Minibinder design against a Paenibacillus UspA domain

The starting design is an 84-residue minibinder that lays its second strand alongside a strand of its target, a UspA domain-containing protein from an unclassified Paenibacillus. Every structure and binding effect described here is predicted by computation, and none is measured.

Target sequence: MSFYSKILVAHDGSELAEKALKTAMKLAGVDKRIELHILHVLKPLPLLDFLEAGEESVKVLRRERAELMMNEIKESLDGMGNPIVIKISEGHPEKKIVNYAEHHACDMIIMGSRGLGGIKEFFLGSVSHYVVQHAKVPTFIIK

Starting binder: GKKRVIIPVLPDEKEPGEVHELYFKVKGKLYVLELYPDKIILYSEDGEVLEFEDKNSEVIDKDGNRFRLRKIDDETLELIIEEN

A model of the two together, with the target as the first chain:
């Protein structure tokens, strides 16, 4: 029995998220049957931006940027041979990450300790803090 | 029960301050395995601190749970968890 069948990488575009992805690639590389799932979550828009920018044009731009990033990630994974799943979701990252892992039977989560704009302090960011408290599977944190 | 977790990357001592952490639960209690270039430490949420002697050693917490490290290669460890 394999120790892992599905590894979830939570990726917000930060440098630590890129390190988390590289770590997951090394782990998945030991067995090409391991599925590698890459999840990016688009956070809800602030109400003020909602009123000023017109909701649909802002949503389209944010979605297009996320798709570009995720396509670049997919291209960087070409040639691994593992099953690769790329997903963009909308909502609160901390809840979407935990729910994704459960609903897709991921058996490990790999992520950075903090995301874009995170403080240099030793502590986890709000998303990673929630994930380590609520996930039912081991969570590997890149600091 | 007995669970195994593969730890995919050991911290590089050439990158000072780099720490990787593995969070996991045993019978609902949260543990953190902290991976430094020169030491490996297990913390429990209730404050117990257990340092592994090397990459092929074990520690036992106050509840009798056994945590064993086994070196797979230069960049990979296996953590074996045996619940009491």
């Amino acid at each position: 029995m394999s120790f892992y069948s599905k590894i979830l990488v939570a990726h917000d575009g930060s440098e630590l998220a890129e390190k988390a992805l590289k770590t997951a690639m090394k782990l998945a590389g030991v067995d090409k049957r391991i599925e590698l799932h890459i999840l990016h979550v688009l956070k809800p828009l602030p109400l003020l931006d909602f009123l000023e920018a017109g909701e649909e044009s802002v949503k389209v731009l944010r979605r297009e940027r996320a798709e570009l990033m995720m396509n670049e990630i997919k291209e960087s994974l070409d040639g691994m041979g593992n099953p690769i799943v790329i997903k963009i979701s909308e909502g609160h990252p901390e809840k979407k990450i935990v729910n994704y892992a459960e609903h897709h039977a991921c058996d490990m989560i790999i992520m950075g300790s903090r995301g874009l704009g995170g403080i240099k302090e030793f502590f986890l960011g709000s998303v990673s803090h929630y994930v380590v408290q609520h996930a039912k599977v081991p969570t590997f944190i890149i600091k | 029960g007995k669970k195994r977790v593969i730890i995919p990357v050991l911290p590089d001592e050439k990158e000072p301050g780099e720490v990787h952490e593995l969070y996991f639960k045993v019978k609902g209690k949260l543990y953190v395995l902290e991976l430094y270039p020169d030491k490996i430490i297990l913390y429990s949420e209730d404050g117990e601190v257990l340092e592994f002697e090397d990459k092929n050693s074990e520690v036992i917490d106050k509840d009798g749970n056994r945590f064993r490290l086994r070196k797979i290669d230069d960049e990979t460890l296996e953590l074996i968890i045996e619940e009491n």

Binder V19, E21 and Y23 form backbone hydrogen bonds with target K143, I141 and T139, respectively, and E21 also makes a salt bridge with K143. Binder I7, P8, H20, L22 and L35 surround target F140. The binder's first strand and the following loop reach target F3, Y4, T23, L27 and P138. Each round alters the best design so far, called the parent.

1. Q: What happens with E to K at position 21 and L to F at position 22? A: The calculation disfavors the pair, so the parent stays. Binder K21 keeps the backbone bond to target I141, but the salt bridge with target K143 gives way to neighboring positive charges. Binder F22 reaches beyond target F140 to M108 and P138, while binder I7 loses F140. Repulsion and crowding are both plausible costs.

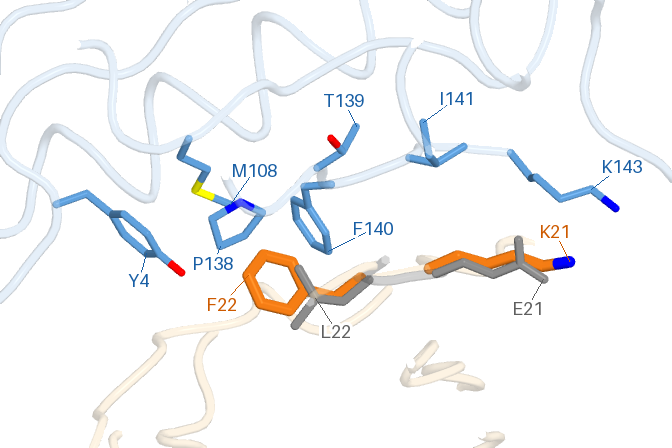
E to K at 21 and L to F at 22 near target F140 and K143, with old side chains gray, new ones orange and target residues blue. Each close-up shows one of several predicted models, with close polar atoms joined by dashes; the text goes by what most predictions agree on, which may be fewer bonds.

2. Q: How does E to D at position 75 fare? A: It is predicted to be tolerated, with essentially no change, and is not adopted. In a binder loop, E75 only grazes target K26, and the shorter D75 has no lasting contact. There seems to be little to lose here.

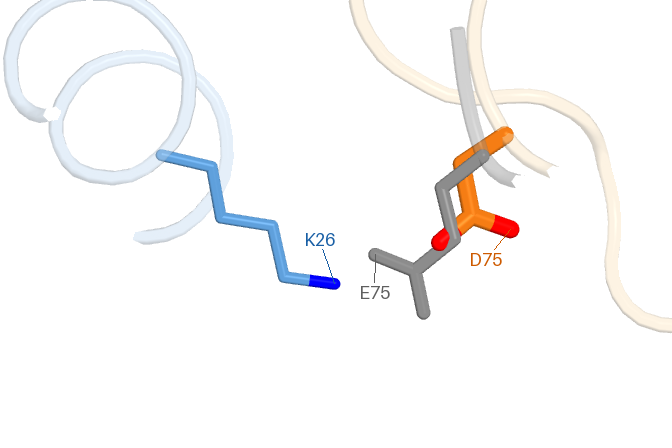
E to D at 75, with target K26.

3. Q: What about V to I at position 5 with T to V at position 76? A: These replacements are expected to enhance affinity, and both enter the parent. On the binder's first strand, the larger I5 keeps target P138 and adds Y4. On its eighth strand, T76 has no consistent contact, whereas V76 rests against target L27 and V30. Exchanging a hydroxyl for a methyl should suit that nonpolar helix face, though either replacement could supply the gain.

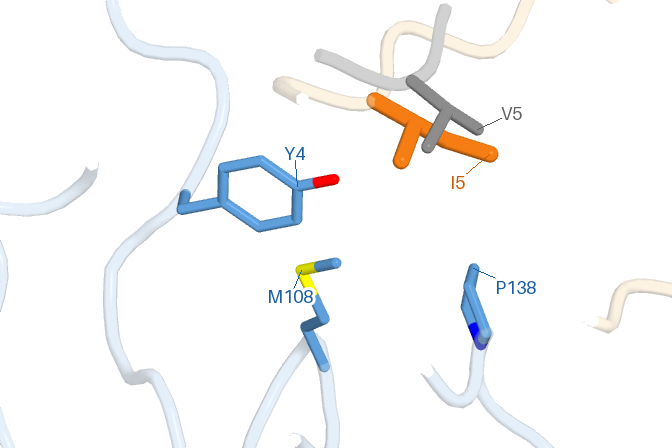
V to I at 5, with target Y4, M108 and P138.

4. Q: What does L to Y at position 35 do? A: The variant is less likely to bind, by the model, and is set aside. From the binder's third strand, L35 leans on target F140, while Y35 makes no sustained contact with the target. The larger, rigid ring probably cannot settle where leucine does.

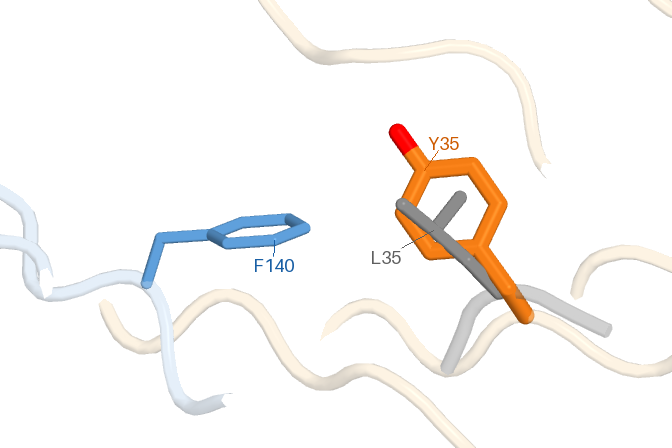
L to Y at 35, with target F140.

5. Q: What follows from E to M at position 21 and Y to I at position 23? A: The combination is predicted to be damaging, and the parent stands. Binder M21 lies against target I141 and K143 but cannot form the salt bridge. Binder I23 retains tyrosine's contacts with target V132 and I141, and both positions keep their backbone bonds. Elsewhere, binder V19 stops nestling against K143, and binder K25 loses its hydrogen bond to the backbone of target Q133. The lost polar interactions may explain the decline.

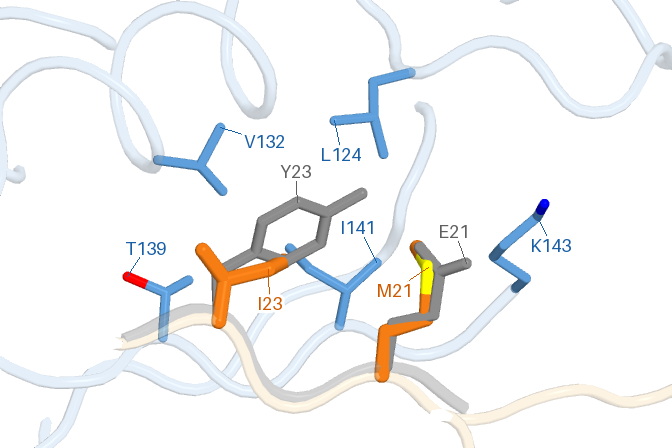
E to M at 21 and Y to I at 23, with target V132, I141 and K143.

6. Q: How does the model treat I to L at position 6, P to G at position 8 and E to D at position 75? A: It favors the trio, which becomes the parent. The binder settles into a different position. Its L6 keeps target Y4 and gains P138, but gives up F3, L27 and a backbone hydrogen bond to Y4, which binder I7 now makes. Binder G8 only brushes target F140, where proline covered T23, L27 and F140. Binder D75 turns a simple contact with target K26 into a salt bridge. Meanwhile binder I5 trades target P138 for S2, I7 leaves F140, and V19 packs less against K143. Since D75 alone changed little in round 2, the gain may depend on the whole rearrangement.

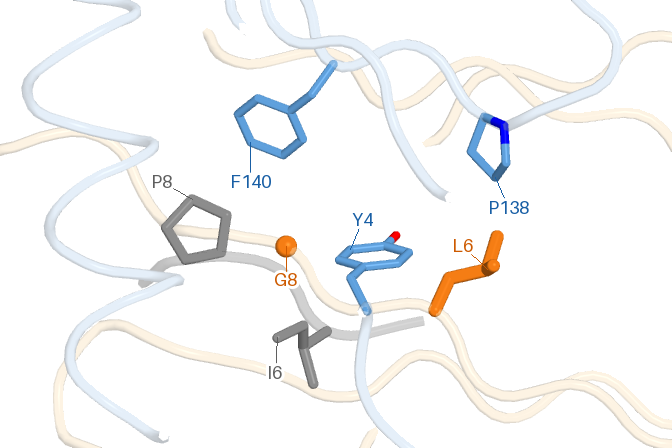
I to L at 6 and P to G at 8 near target Y4, P138 and F140, with the old binder laid onto the new pose.

7. Q: What comes of L to H at position 22 with Y to A at position 23? A: Affinity is expected to fall sharply, and neither is kept. In the parent, binder L22 meets target F140, and binder Y23 covers target V132 and I141. The variant cannot be placed reliably, so its contacts are unknown. A more polar residue beside a much smaller one plausibly strips too much hydrophobic surface from the pairing strand.

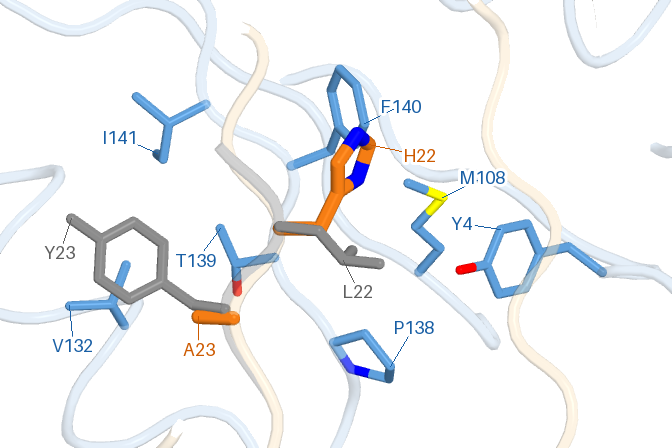
L to H at 22 and Y to A at 23 near target V132, F140 and I141, with the variant laid onto the earlier design's pose.

8. Q: And L to N at position 22? A: The calculation strongly disfavors it, leaving the parent unchanged. Binder L22 sits firmly against target F140, whereas N22 only skims M108, P138, T139 and F140. This lone replacement suggests that a polar amide is a poor partner for the largely nonpolar patch.

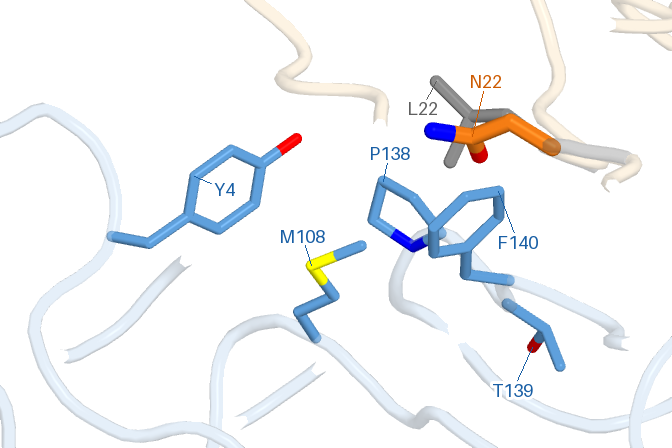
L to N at 22, with target M108, P138, T139 and F140.

9. Q: How does L to F at position 22 fare alone? A: It is predicted to reduce affinity, though less than asparagine, and is dropped. Binder F22 extends leucine's contact with target F140 to M108, P138 and T139, while binder I5 loses target S2. Touching more residues need not mean fitting better: the site appears to prefer leucine's size and shape as well as its hydrophobicity.

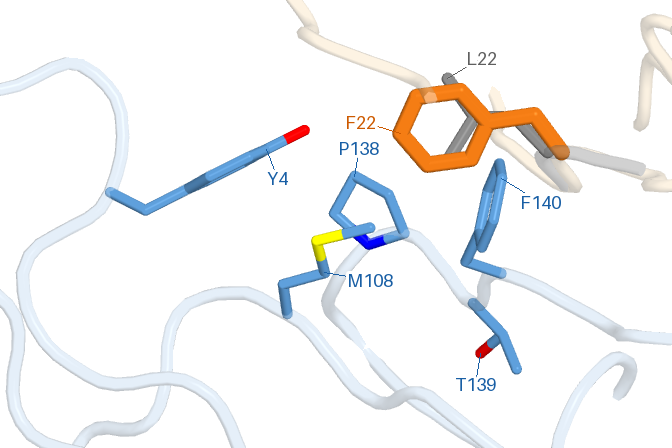
L to F at 22, with target M108, P138, T139 and F140.

10. Q: What is the effect of V to P at position 9 and D to N at position 73? A: The pair is predicted to be advantageous and is carried forward. In the loop after the binder's first strand, P9 meets target K26, where valine met T23 and L27. On the seventh strand, N73 lightly touches target V30, which D73 did not steadily reach. The binder moves again: its I5 returns from target S2 to P138, its L6 exchanges P138 for F3 and L27, and its I7 loses the backbone bond to Y4. Proline may stiffen the loop helpfully, but its share is not isolated.

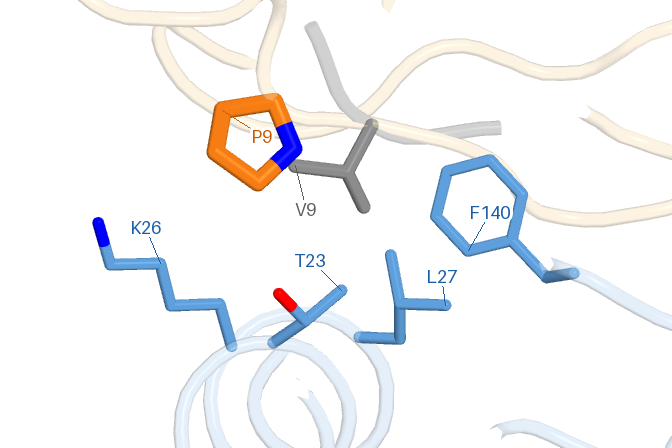
V to P at 9, with target T23, K26, L27 and F140.

11. Q: What does Y to K at position 43 bring? A: By the model, this variant is more likely to bind, and it becomes the parent. Neither side chain, on the binder's fourth strand, has a persistent target contact, and binder I7 loses a contact with target F140. The contacts do not explain the gain.

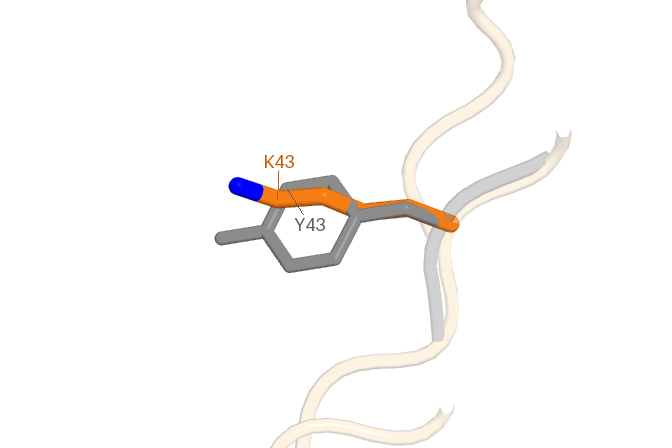
Y to K at 43, with no target residue close enough to be drawn.

12. Q: What about E to R at position 21 with Y to M at position 23? A: They are disfavored by the calculation and left out. Binder R21 keeps its backbone bond but loses both the salt bridge and the side-chain contact with target K143. Binder M23 holds target V132 but releases I141. As in round 5, binder K25 loses its bond to target Q133, hinting that tyrosine helps position this end of the strand, although position 21 changes both times too.

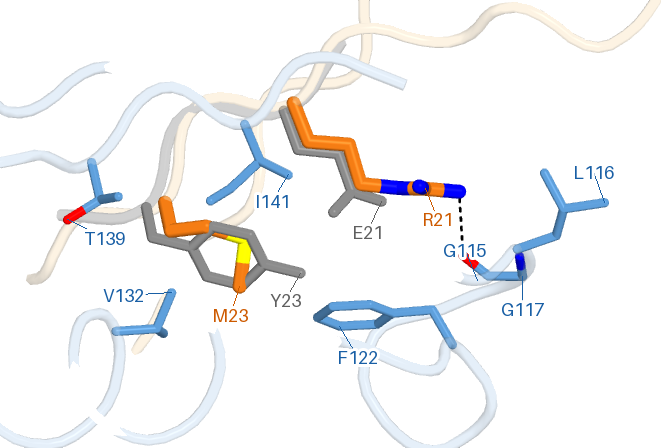
E to R at 21 and Y to M at 23, with target V132, T139 and I141.

13. Q: How do G to P at position 8 and L to P at position 10 compare with the parent? A: Predicted affinity stays about level, and the parent is retained. Binder P8 presses against target T23, L27 and F140, which glycine only grazes, while position 10 stays clear of the target. Binder I7 gains F140 and binder L22 gains P138, but binder L6 loses L27 and binder P9 loses K26. These exchanges may cancel.

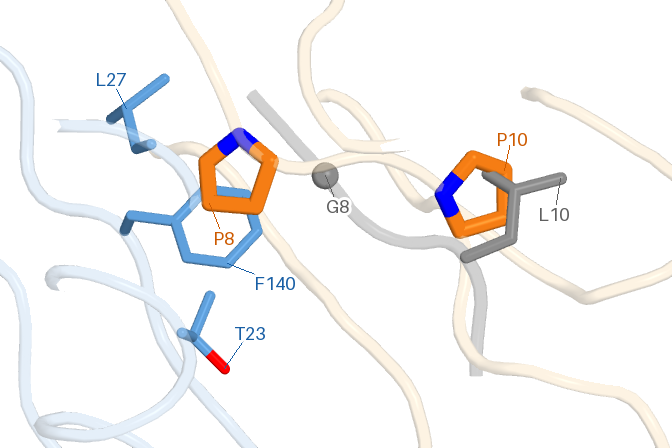
G to P at 8 and L to P at 10, with target T23, L27 and F140.

14. Q: What results from R to V at position 4 and L to V at position 6? A: The model predicts severe damage, so both are discarded. Binder V4 loses arginine's faint contact with target M1. Binder V6 keeps target F3 and gains contact and a backbone bond with Y4, but no longer reaches L27, while binder I7 regains target F140. Valine may be too short at position 6, though these modest changes do not clearly account for so large a drop.

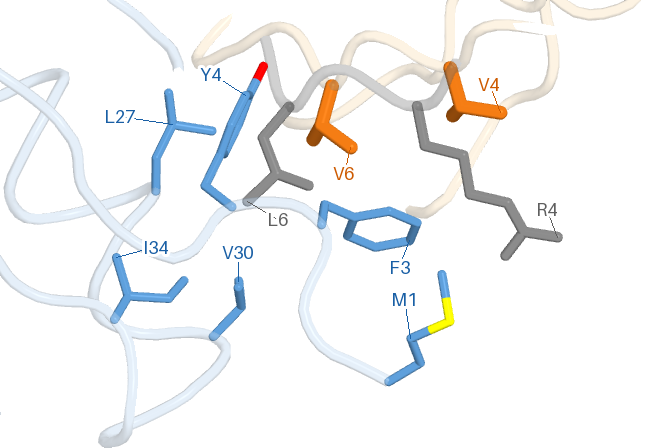
R to V at 4 and L to V at 6, with target M1, F3, Y4 and L27.

15. Q: What happens with L to K at position 35 and D to N at position 75? A: A large reduction in affinity is expected, and the parent remains. Binder K35 still touches target F140, and binder N75 still touches target K26, so the contacts alone offer no explanation. A charge in a hydrophobic cluster could be costly, as could removing the negative charge near K26.

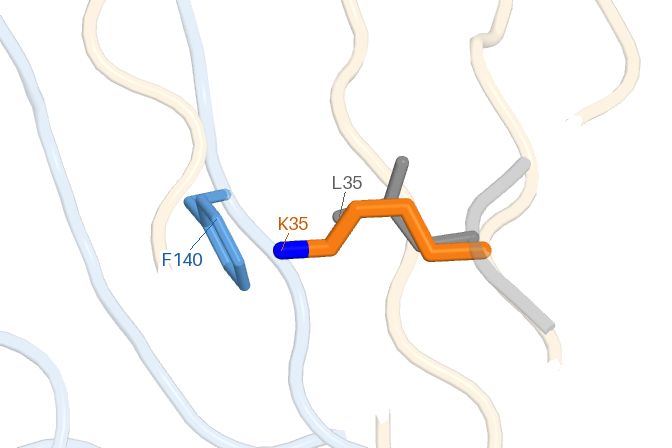
L to K at 35, with target F140.

16. Q: How do E to D at position 21 and V to I at position 76 fare? A: Together they make binding less likely, by the model, and are not adopted. Binder D21 preserves glutamate's contacts, including the salt bridge with target K143. Binder I76 adds target K26 to L27 and V30, but binder L6 loses L27 and binder D75 loses K26. Isoleucine may crowd its neighbors, or the shorter acid may bridge less comfortably.

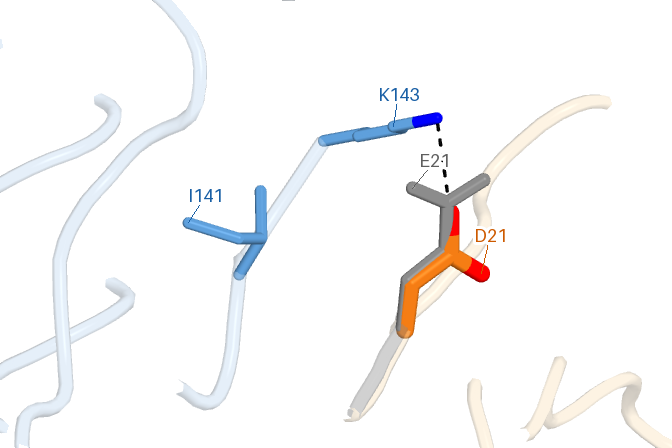
E to D at 21, with target I141 and K143.

The best design is the one from round 11, very strongly favored over the start and with a confidently predicted interface. It carries I5, L6, G8, P9, K43, N73, D75 and V76.

Final binder: GKKRILIGPLPDEKEPGEVHELYFKVKGKLYVLELYPDKIILKSEDGEVLEFEDKNSEVIDKDGNRFRLRKINDDVLELIIEEN

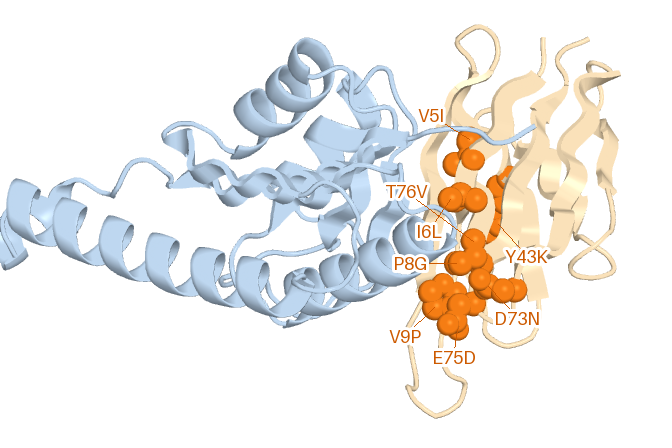
The final complex, with the target pale blue, the binder pale orange and side chains that differ from the start as orange spheres.

What does this target want from a binder? The predictions favor a strand paired with target T139, I141 and K143 through the backbone of binder positions 23, 21 and 19. Along it, they prefer glutamate at 21 facing target K143 and tyrosine at 23 over target V132 and I141, although these positions were only changed alongside others. The clearest preferences are for leucine at binder positions 22 and 35, both against target F140.

Around this core, the favored design places I5 against target M108 and P138, L6 against target F3 and L27, and V76 against target L27 and V30. Its P9 and D75 meet target K26, and its E18 forms a salt bridge with target K19.

The predictions argue against aromatic or polar substitutes for the leucines at binder positions 22 and 35. More tentatively, they discourage a positive charge at 21, smaller side chains at 6 and 23, and extra bulk at 76.